# Tuning a nanobody against a bacterial ferredoxin-type protein

The target is a bacterial 4Fe-4S ferredoxin-type domain-containing protein.

Target sequence: MTVQNKGIKVENCGKGRADWYLYTELCKGCGLCITKCPINKKGENCLQWSKEVGLYATPAVQPDPEKCIACGTCELLCPDSAIRIEKK

Starting nanobody, numbered sequentially: QVQLQESGGGLVQAGGSLRLSCAASGRISSSYNMGWFRQAPGKEREFVAAIRLKYGAKYDADSVKGRFAISRDNAKNTVYLQMNSLKPEDTAVYYCAADNSTLLPRYPEDYTYWGQGTQVTVSS

In silico complex, binder last:
Amino acid sequence: MTVQNKGIKVENCGKGRADWYLYTELCKGCGLCITKCPINKKGENCLQWSKEVGLYATPAVQPDPEKCIACGTCELLCPDSAIRIEKK
Amino acid sequence: QVQLQESGGGLVQAGGSLRLSCAASGRISSSYNMGWFRQAPGKEREFVAAIRLKYGAKYDADSVKGRFAISRDNAKNTVYLQMNSLKPEDTAVYYCAADNSTLLPRYPEDYTYWGQGTQVTVSS
């Protein structure tokens, strides 16, 4: 699937390492990505609930673009395949 | 304690280009977000684009994606909005805004500092 003009795209996330995407139409607000983000596990607040809303009007997520390391964990583990990381 | 001054607005024909500038002064640092909103007559203020000054993380509205590009020059504490392929529906007052939050906010109520606005008029 090529990048579509839907949801959230944070360009130059991770200090320019990646473009980070959330397809809000697919996100069900489960929070697994926040729980499993390696930066969050270290106690730094990277992937967070945001004012964006997902499929069920629950809060969606956005990363702090400076703390993100573009590791791909959120993309890999999202049960709804709502997150994509395009490394540069 | 942040002051914002927009410039670069004007009248342009459809298909044309303009570049808006927003110069920031006062207590601004690379940790700030700066962005552009626009307001057409009778409409609410609409998000256009935002950029984090440190490292240039940025986010565009779908309505301008591919046509407008936000950029920054940290040496001048200035943010630019390059507007290409302009359409009459882009006609609006364009406002610069700034905020010191950790995410890239896109709602007007998330931004603390605002400029006075610059008129962009696109004739058909």
């Amino acid at each position: 699937m090529t990048v579509q003009n839907k949801g959230i795209k944070v360009e130059n996330c991770g200090k320019g390492r990646a473009d980070w995407y959330l397809y809000t139409e697919l996100c069900k607000g489960c929070g697994l990505c926040i729980t499993k983000c390696p930066i969050n596990k270290k106690g730094e607040n990277c992937l967070q609930w945001s004012k964006e809303v997902g499929l069920y009007a629950t809060p969606a997520v956005q990363p702090d673009p400076e703390k993100c390391i573009a590791c791909g964990t959120c993309e890999l583990l999202c049960p709804d395949s709502a997150i994509r990381i395009e490394k540069k | 304690q942040v002051q914002l001054q927009e410039s670069g607005g004007g009248l342009v024909q459809a298909g044309g280009s303009l570049r808006l500038s927003c110069a920031a002064s006062g207590r601004i640092s690379s940790s700030y977000n700066m962005g552009w909103f626009r307001q057409a007559p009778g409409k609410e203020r609409e998000f256009v684009a935002a950029i984090r000054l440190k490292y240039g993380a940025k986010y565009d509205a779908d309505s301008v994606k591919g046509r407008f590009a936000i950029s920054r020059d940290n040496a001048k504490n200035t943010v630019y909005l390059q507007m290409n392929s302009l359409k009459p529906e882009d006609t609006a007052v364009y406002y610069c805004a700034a905020d010191n939050s950790t995410l890239l906010p896109r709602y007007p109520e998330d931004y603390t500092y605002w400029g006075q606005g610059t008129q962009v008029t696109v004739s058909s």

All structures and effects on binding here are computational predictions, not measurements.

## CDR2 and its flank

Would Y59Q be a predicted gain or loss for binding to the target?

Result: A predicted gain. Y59, on the flank of CDR2, rests against target I8. Glutamine instead lies on target V10 and hydrogen-bonds to target Q62, so its amide may suit this partly polar strand surface better than a ring. CDR3 adds bonds to target K51 and E52, although binder L104 loses its backbone bond to Q62. This candidate becomes the current lead.

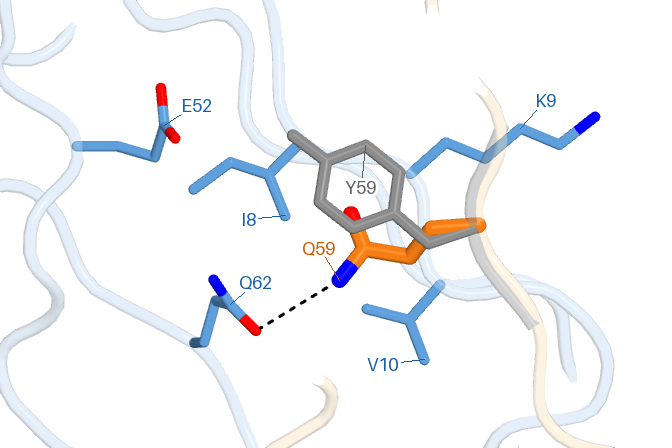
Y59Q near target I8, V10 and Q62, with the old side chain gray, the new one orange and target residues blue. These views use one predicted model apiece and draw its polar contacts as dashes; some don't hold up in repeat predictions, and the text doesn't count them.

Relative to the current lead, is the Y55L candidate predicted to bind more tightly or more loosely?

Result: Far more loosely, as modelled, so Y55 stays. This CDR2 tyrosine lies against target K15 and E66, and with leucine the complex cannot be placed reliably. A broad ring with a polar tip probably suits these long, charged neighbours better.

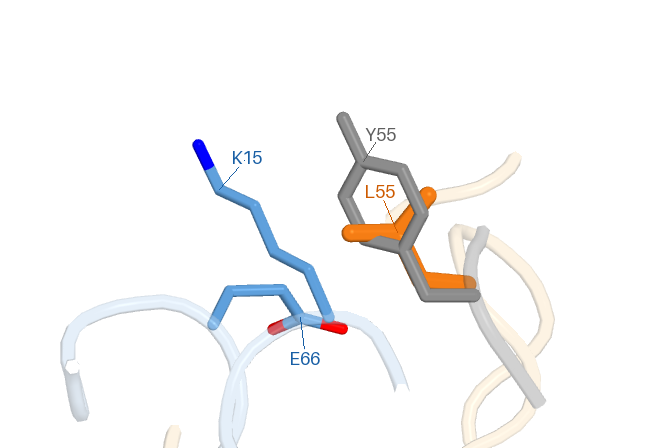
Y55L beside target K15 and E66.

## CDR3 and the surface around target Q48 and Q62

Is L103V/Y107T expected to weaken or strengthen the binder's grip?

Result: It is expected to strengthen it, and both mutations join the lead. L103 touches target Q48, Q62 and P63, while valine keeps only Q62. Threonine gives up Y107's hydrogen bond to target E52 and only grazes K51. However, binder R52 gains a salt bridge to target D64 and contact with P65, and binder T102 bonds to Q48. Smaller side chains may let the loops settle better, but neither mutation can be credited alone.

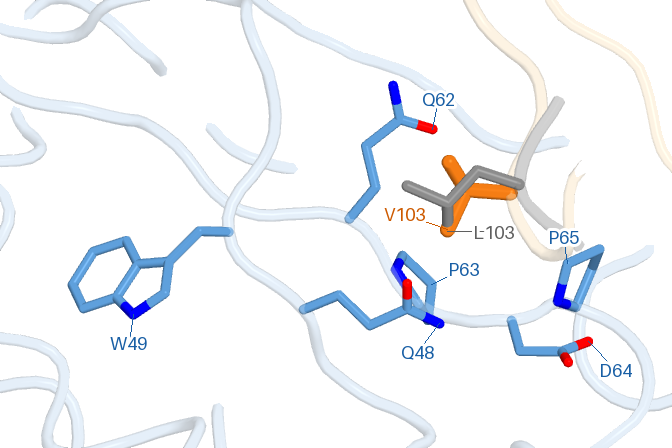
L103V among target Q48, Q62 and P63.

Is predicted binding worse or better with Q59Y/V103L?

Result: Far worse, and the lead is unchanged. Both positions revert to their starting residues. Tyrosine trades target V10 and the Q62 bond for I8, while leucine regains target Q48. Binder R52 loses target D64 and P65, which may matter more than the recovered packing.

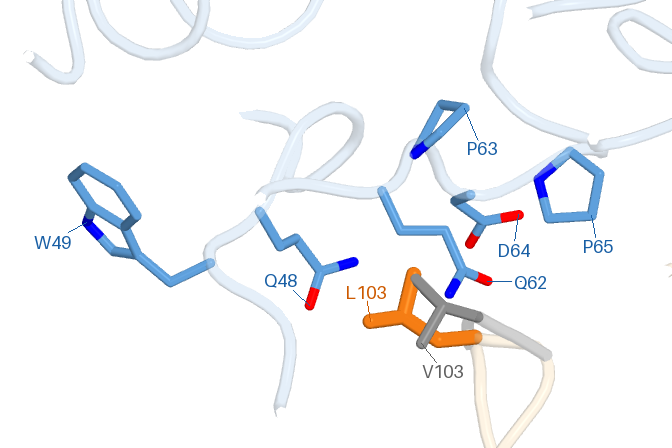
V103L near target Q48, Q62 and D64.

Would T102S bring a gain or a loss in modelled binding?

Result: A predicted loss, so T102 stays. Serine retains a hydroxyl but drops the hydrogen bond to target Q48, only brushing D64 and P65. Binder R52 loses those two residues, and binder Q59 its bond to target Q62. Threonine's methyl group may hold the hydroxyl and loop in position.

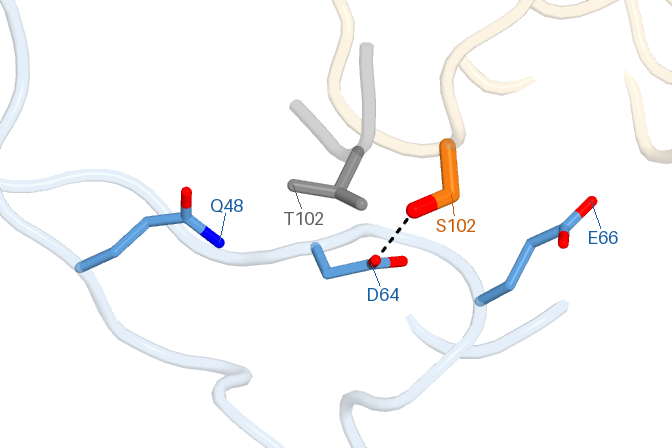
T102S near target Q48 and D64.

Is the V103I candidate a tighter or looser binder than the current lead in the prediction?

Result: Predicted tighter, and it becomes the lead. Isoleucine extends valine's contact with target Q62 to Q48 and S50. It plausibly fills more space while keeping valine's branching next to the backbone. The improvement comes even though binder R106 loses its salt bridge to target E52.

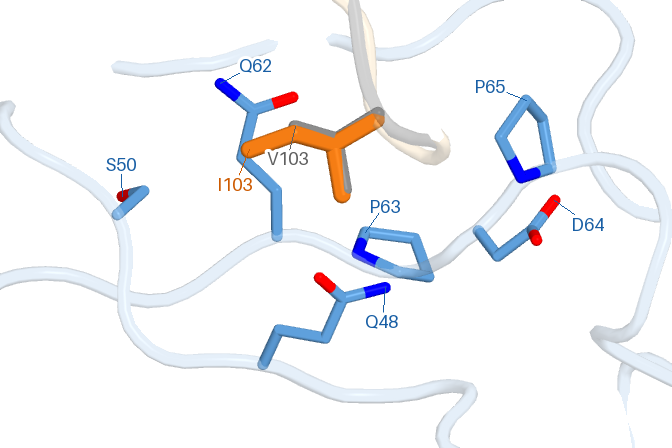
V103I against target Q48, S50 and Q62.

Should we expect I103Q/D110S to weaken or strengthen the grip?

Result: The predicted grip is much weaker, and neither is kept. Glutamine hydrogen-bonds to the target backbone at Q48, W49 and Q62, but binder T102 loses its bond to Q48. Serine removes D110's salt bridge to target K51. New hydrogen bonds need not pay for lost nonpolar packing and charge pairing, though the blame here cannot be divided.

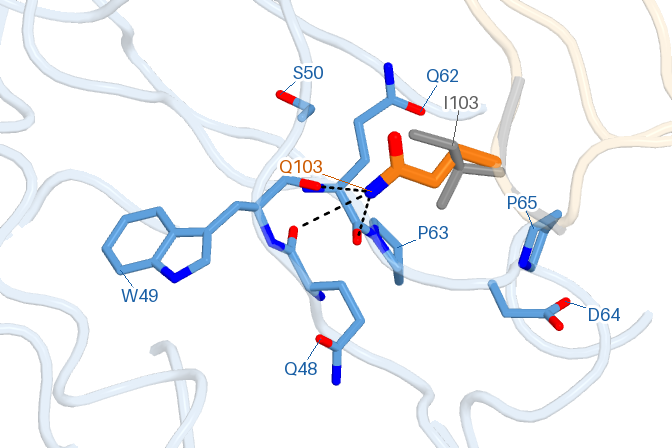
I103Q beside target Q48, W49 and Q62.

## The loops around target N12, D64 and E66

Is modelled binding worse or better with Y55N/A57K?

Result: Far worse, so the lead stands. In the lead, Y55 covers target K15 and E66, and the small A57 sits against target P65. The candidate has no dependable binding arrangement. Removing the ring, crowding the proline with lysine, or both could be responsible.

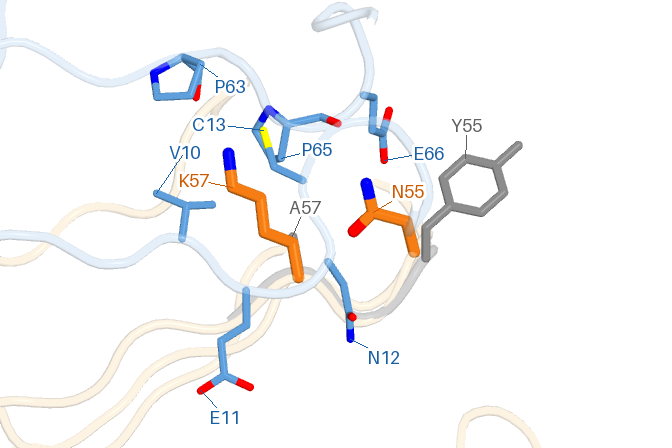
Y55N/A57K laid onto the lead's pose, near target N12, P65 and E66.

Would Y55P count as a predicted gain or loss?

Result: A large predicted loss, and it is discarded. Again the binder's placement is uncertain. Proline removes the ring that meets target K15 and E66, and it also restricts the backbone, possibly distorting the CDR2 turn.

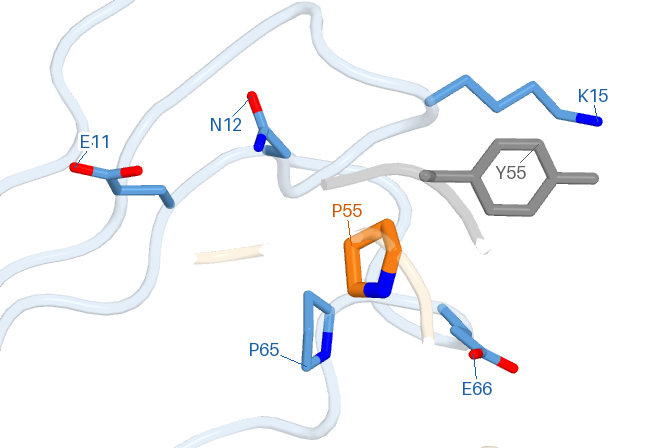
Y55P near target N12, K15 and E66.

Compared with the current lead, is K54Y expected to bind more tightly or more loosely?

Result: Much more loosely, by prediction, so K54 stays. This CDR2 lysine leans on target E66, and tyrosine yields no trustworthy complex. A flexible, positive side chain probably suits that acidic spot, even without a salt bridge.

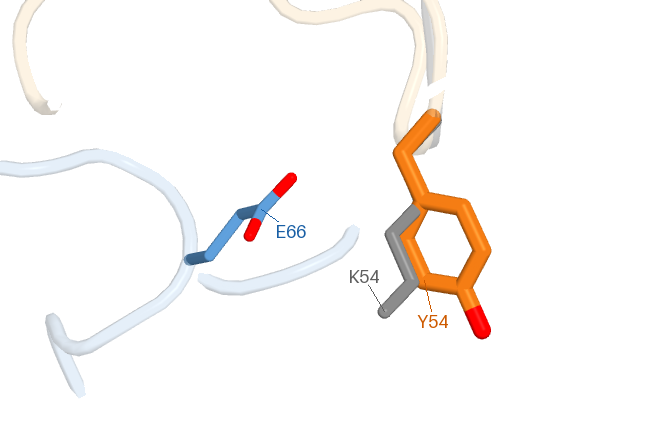
K54Y laid onto the lead's pose, beside target E66.

Does T102K weaken or strengthen the computed grip?

Result: It greatly weakens the computed grip and is dropped. Lysine loses the hydrogen bond to target Q48 and only skims Q48, D64 and P65, forming no salt bridge with the aspartate. Together with the serine candidate, this suggests a need for threonine's particular shape.

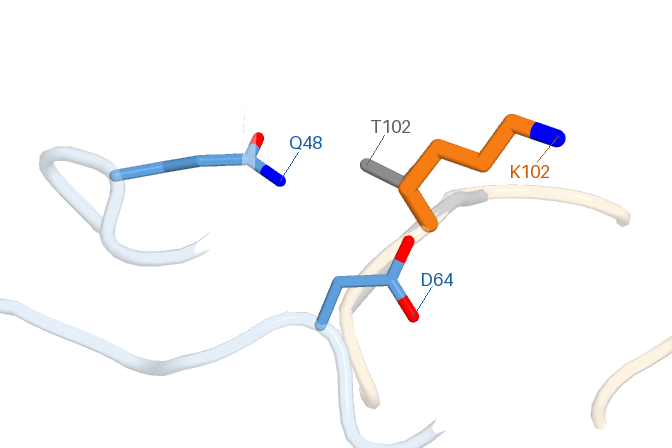
T102K near target Q48 and D64.

Is binding predicted to be worse or better with G56L?

Result: Far worse, so G56 remains. Its backbone hydrogen-bonds to target N12, and the leucine candidate finds no convincing fit. The CDR2 turn may need glycine's flexibility, or may lack room for a side chain.

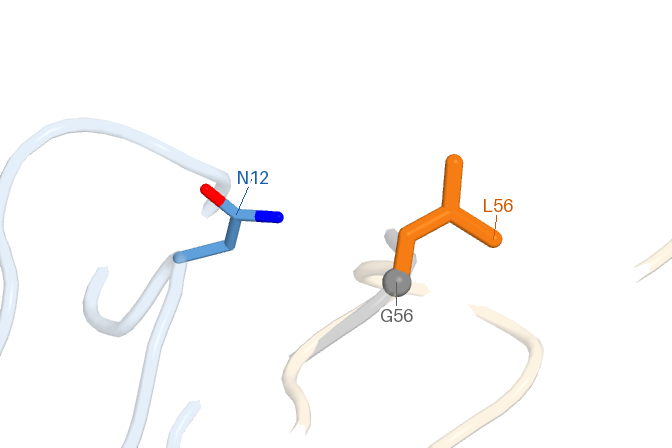
G56L laid onto the lead's pose, beside target N12.

## The target's strands and their neighbouring loops

Would Q59Y on its own be a gain or a loss for predicted binding?

Result: A large predicted loss, and Q59 stays. Tyrosine touches target I8, E52 and Q62 and hydrogen-bonds to E52, while binder K65 bonds to the backbone of target N5. Yet it abandons V10 and the hydrogen bond to Q62. As in the earlier swaps here, glutamine's particular contacts seem more valuable.

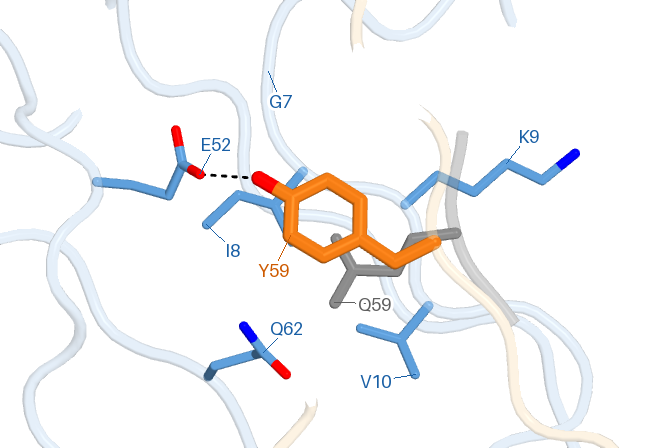
Q59Y among target I8, V10, E52 and Q62.

Is the R52S/K58L candidate modelled as tighter or looser than the current lead?

Result: Far looser in the model, with no reliable placement, and it is set aside. Serine cannot make R52's salt bridges to target D64 and E66. K58 lies along target E11 and pairs with it backbone to backbone, which leucine could in principle preserve. Removing two positive charges facing acidic residues is a likely cause, but their shares are unknown.

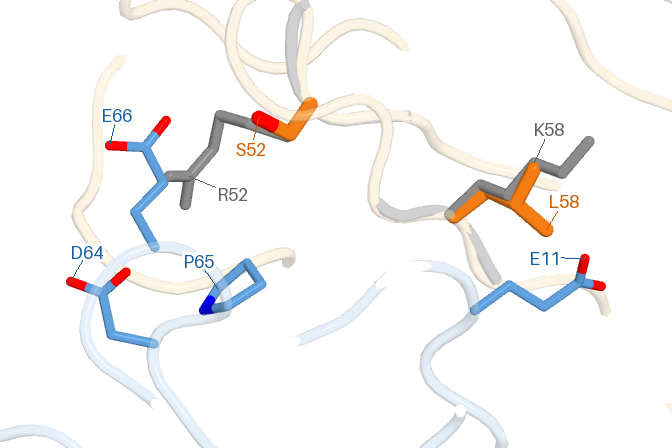
R52S/K58L laid onto the lead's pose, near target E11, D64 and E66.

Is T102K/I103L predicted to weaken or strengthen the grip?

Result: It is predicted to weaken it greatly, so the lead holds. Lysine again forfeits the bond to target Q48, and leucine touches Q48 but loses S50 and Q62. Binder R106 regains its salt bridge to target E52, while binder R52 loses D64 and P65 and binder Q59 its Q62 bond. T102K already does badly alone, so leucine's part is unclear.

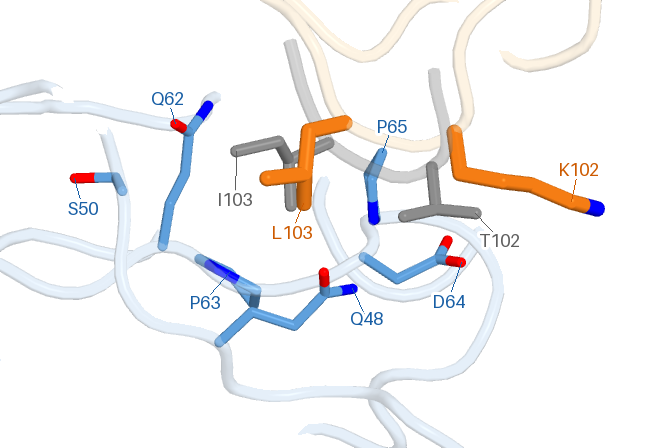
T102K/I103L near target Q48, S50, Q62 and D64.

Is computed binding worse or better with Y55R/K58Y?

Result: Far worse, and neither is adopted. R55 forms a salt bridge with target E66 but brings positive charge close to target K15. Y58 keeps the backbone pairing with target E11 and adds a hydrogen bond to it. Meanwhile binder R52 loses its E66 bridge and binder G56 its bond to target N12, so the new contacts may displace better ones.

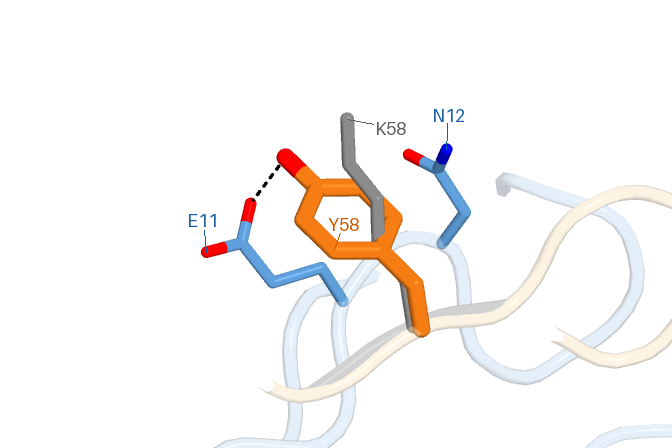
K58Y beside target E11 and N12.

## What this target wants

The best design carries Y59Q/L103I/Y107T. It is predicted to bind far better than the start, with moderate confidence in the modelled interface.

Final sequence: QVQLQESGGGLVQAGGSLRLSCAASGRISSSYNMGWFRQAPGKEREFVAAIRLKYGAKQDADSVKGRFAISRDNAKNTVYLQMNSLKPEDTAVYYCAADNSTILPRTPEDYTYWGQGTQVTVSS

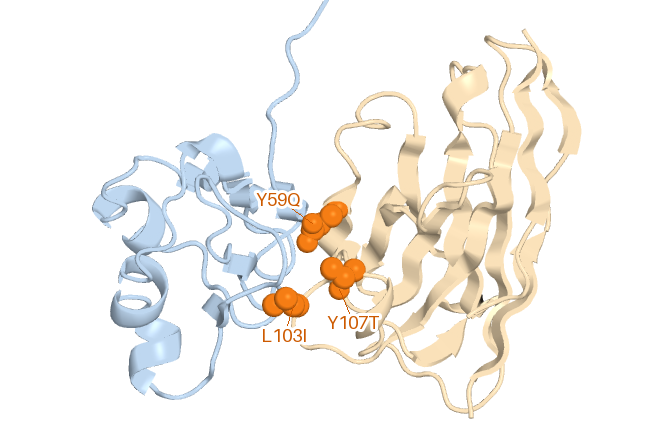
The final complex, with the target pale blue, the binder pale orange and side chains that differ from the start as orange spheres.

In CDR2, the predictions favor positive R52 and K54 facing the target's acidic D64/E66 patch, tyrosine at 55 against target K15 and E66, glycine at 56 beside target N12, and glutamine at 59 reaching target V10 and Q62. Small A57 and positive K58 appear worth keeping, though they change only in pairs.

In CDR3, they favor threonine at 102 bonding to target Q48 and nonpolar isoleucine at 103 against target Q48, S50 and Q62. Compact T107 and acidic D110 accompany target K51, but neither is tested alone.

The predictions argue against replacing the ring at 55, adding bulk at 56, placing tyrosine at 54 or 59, and trading T102 for serine or lysine. Extra hydrogen bonds or salt bridges do not help predicted binding in the candidates where they come at the expense of this core.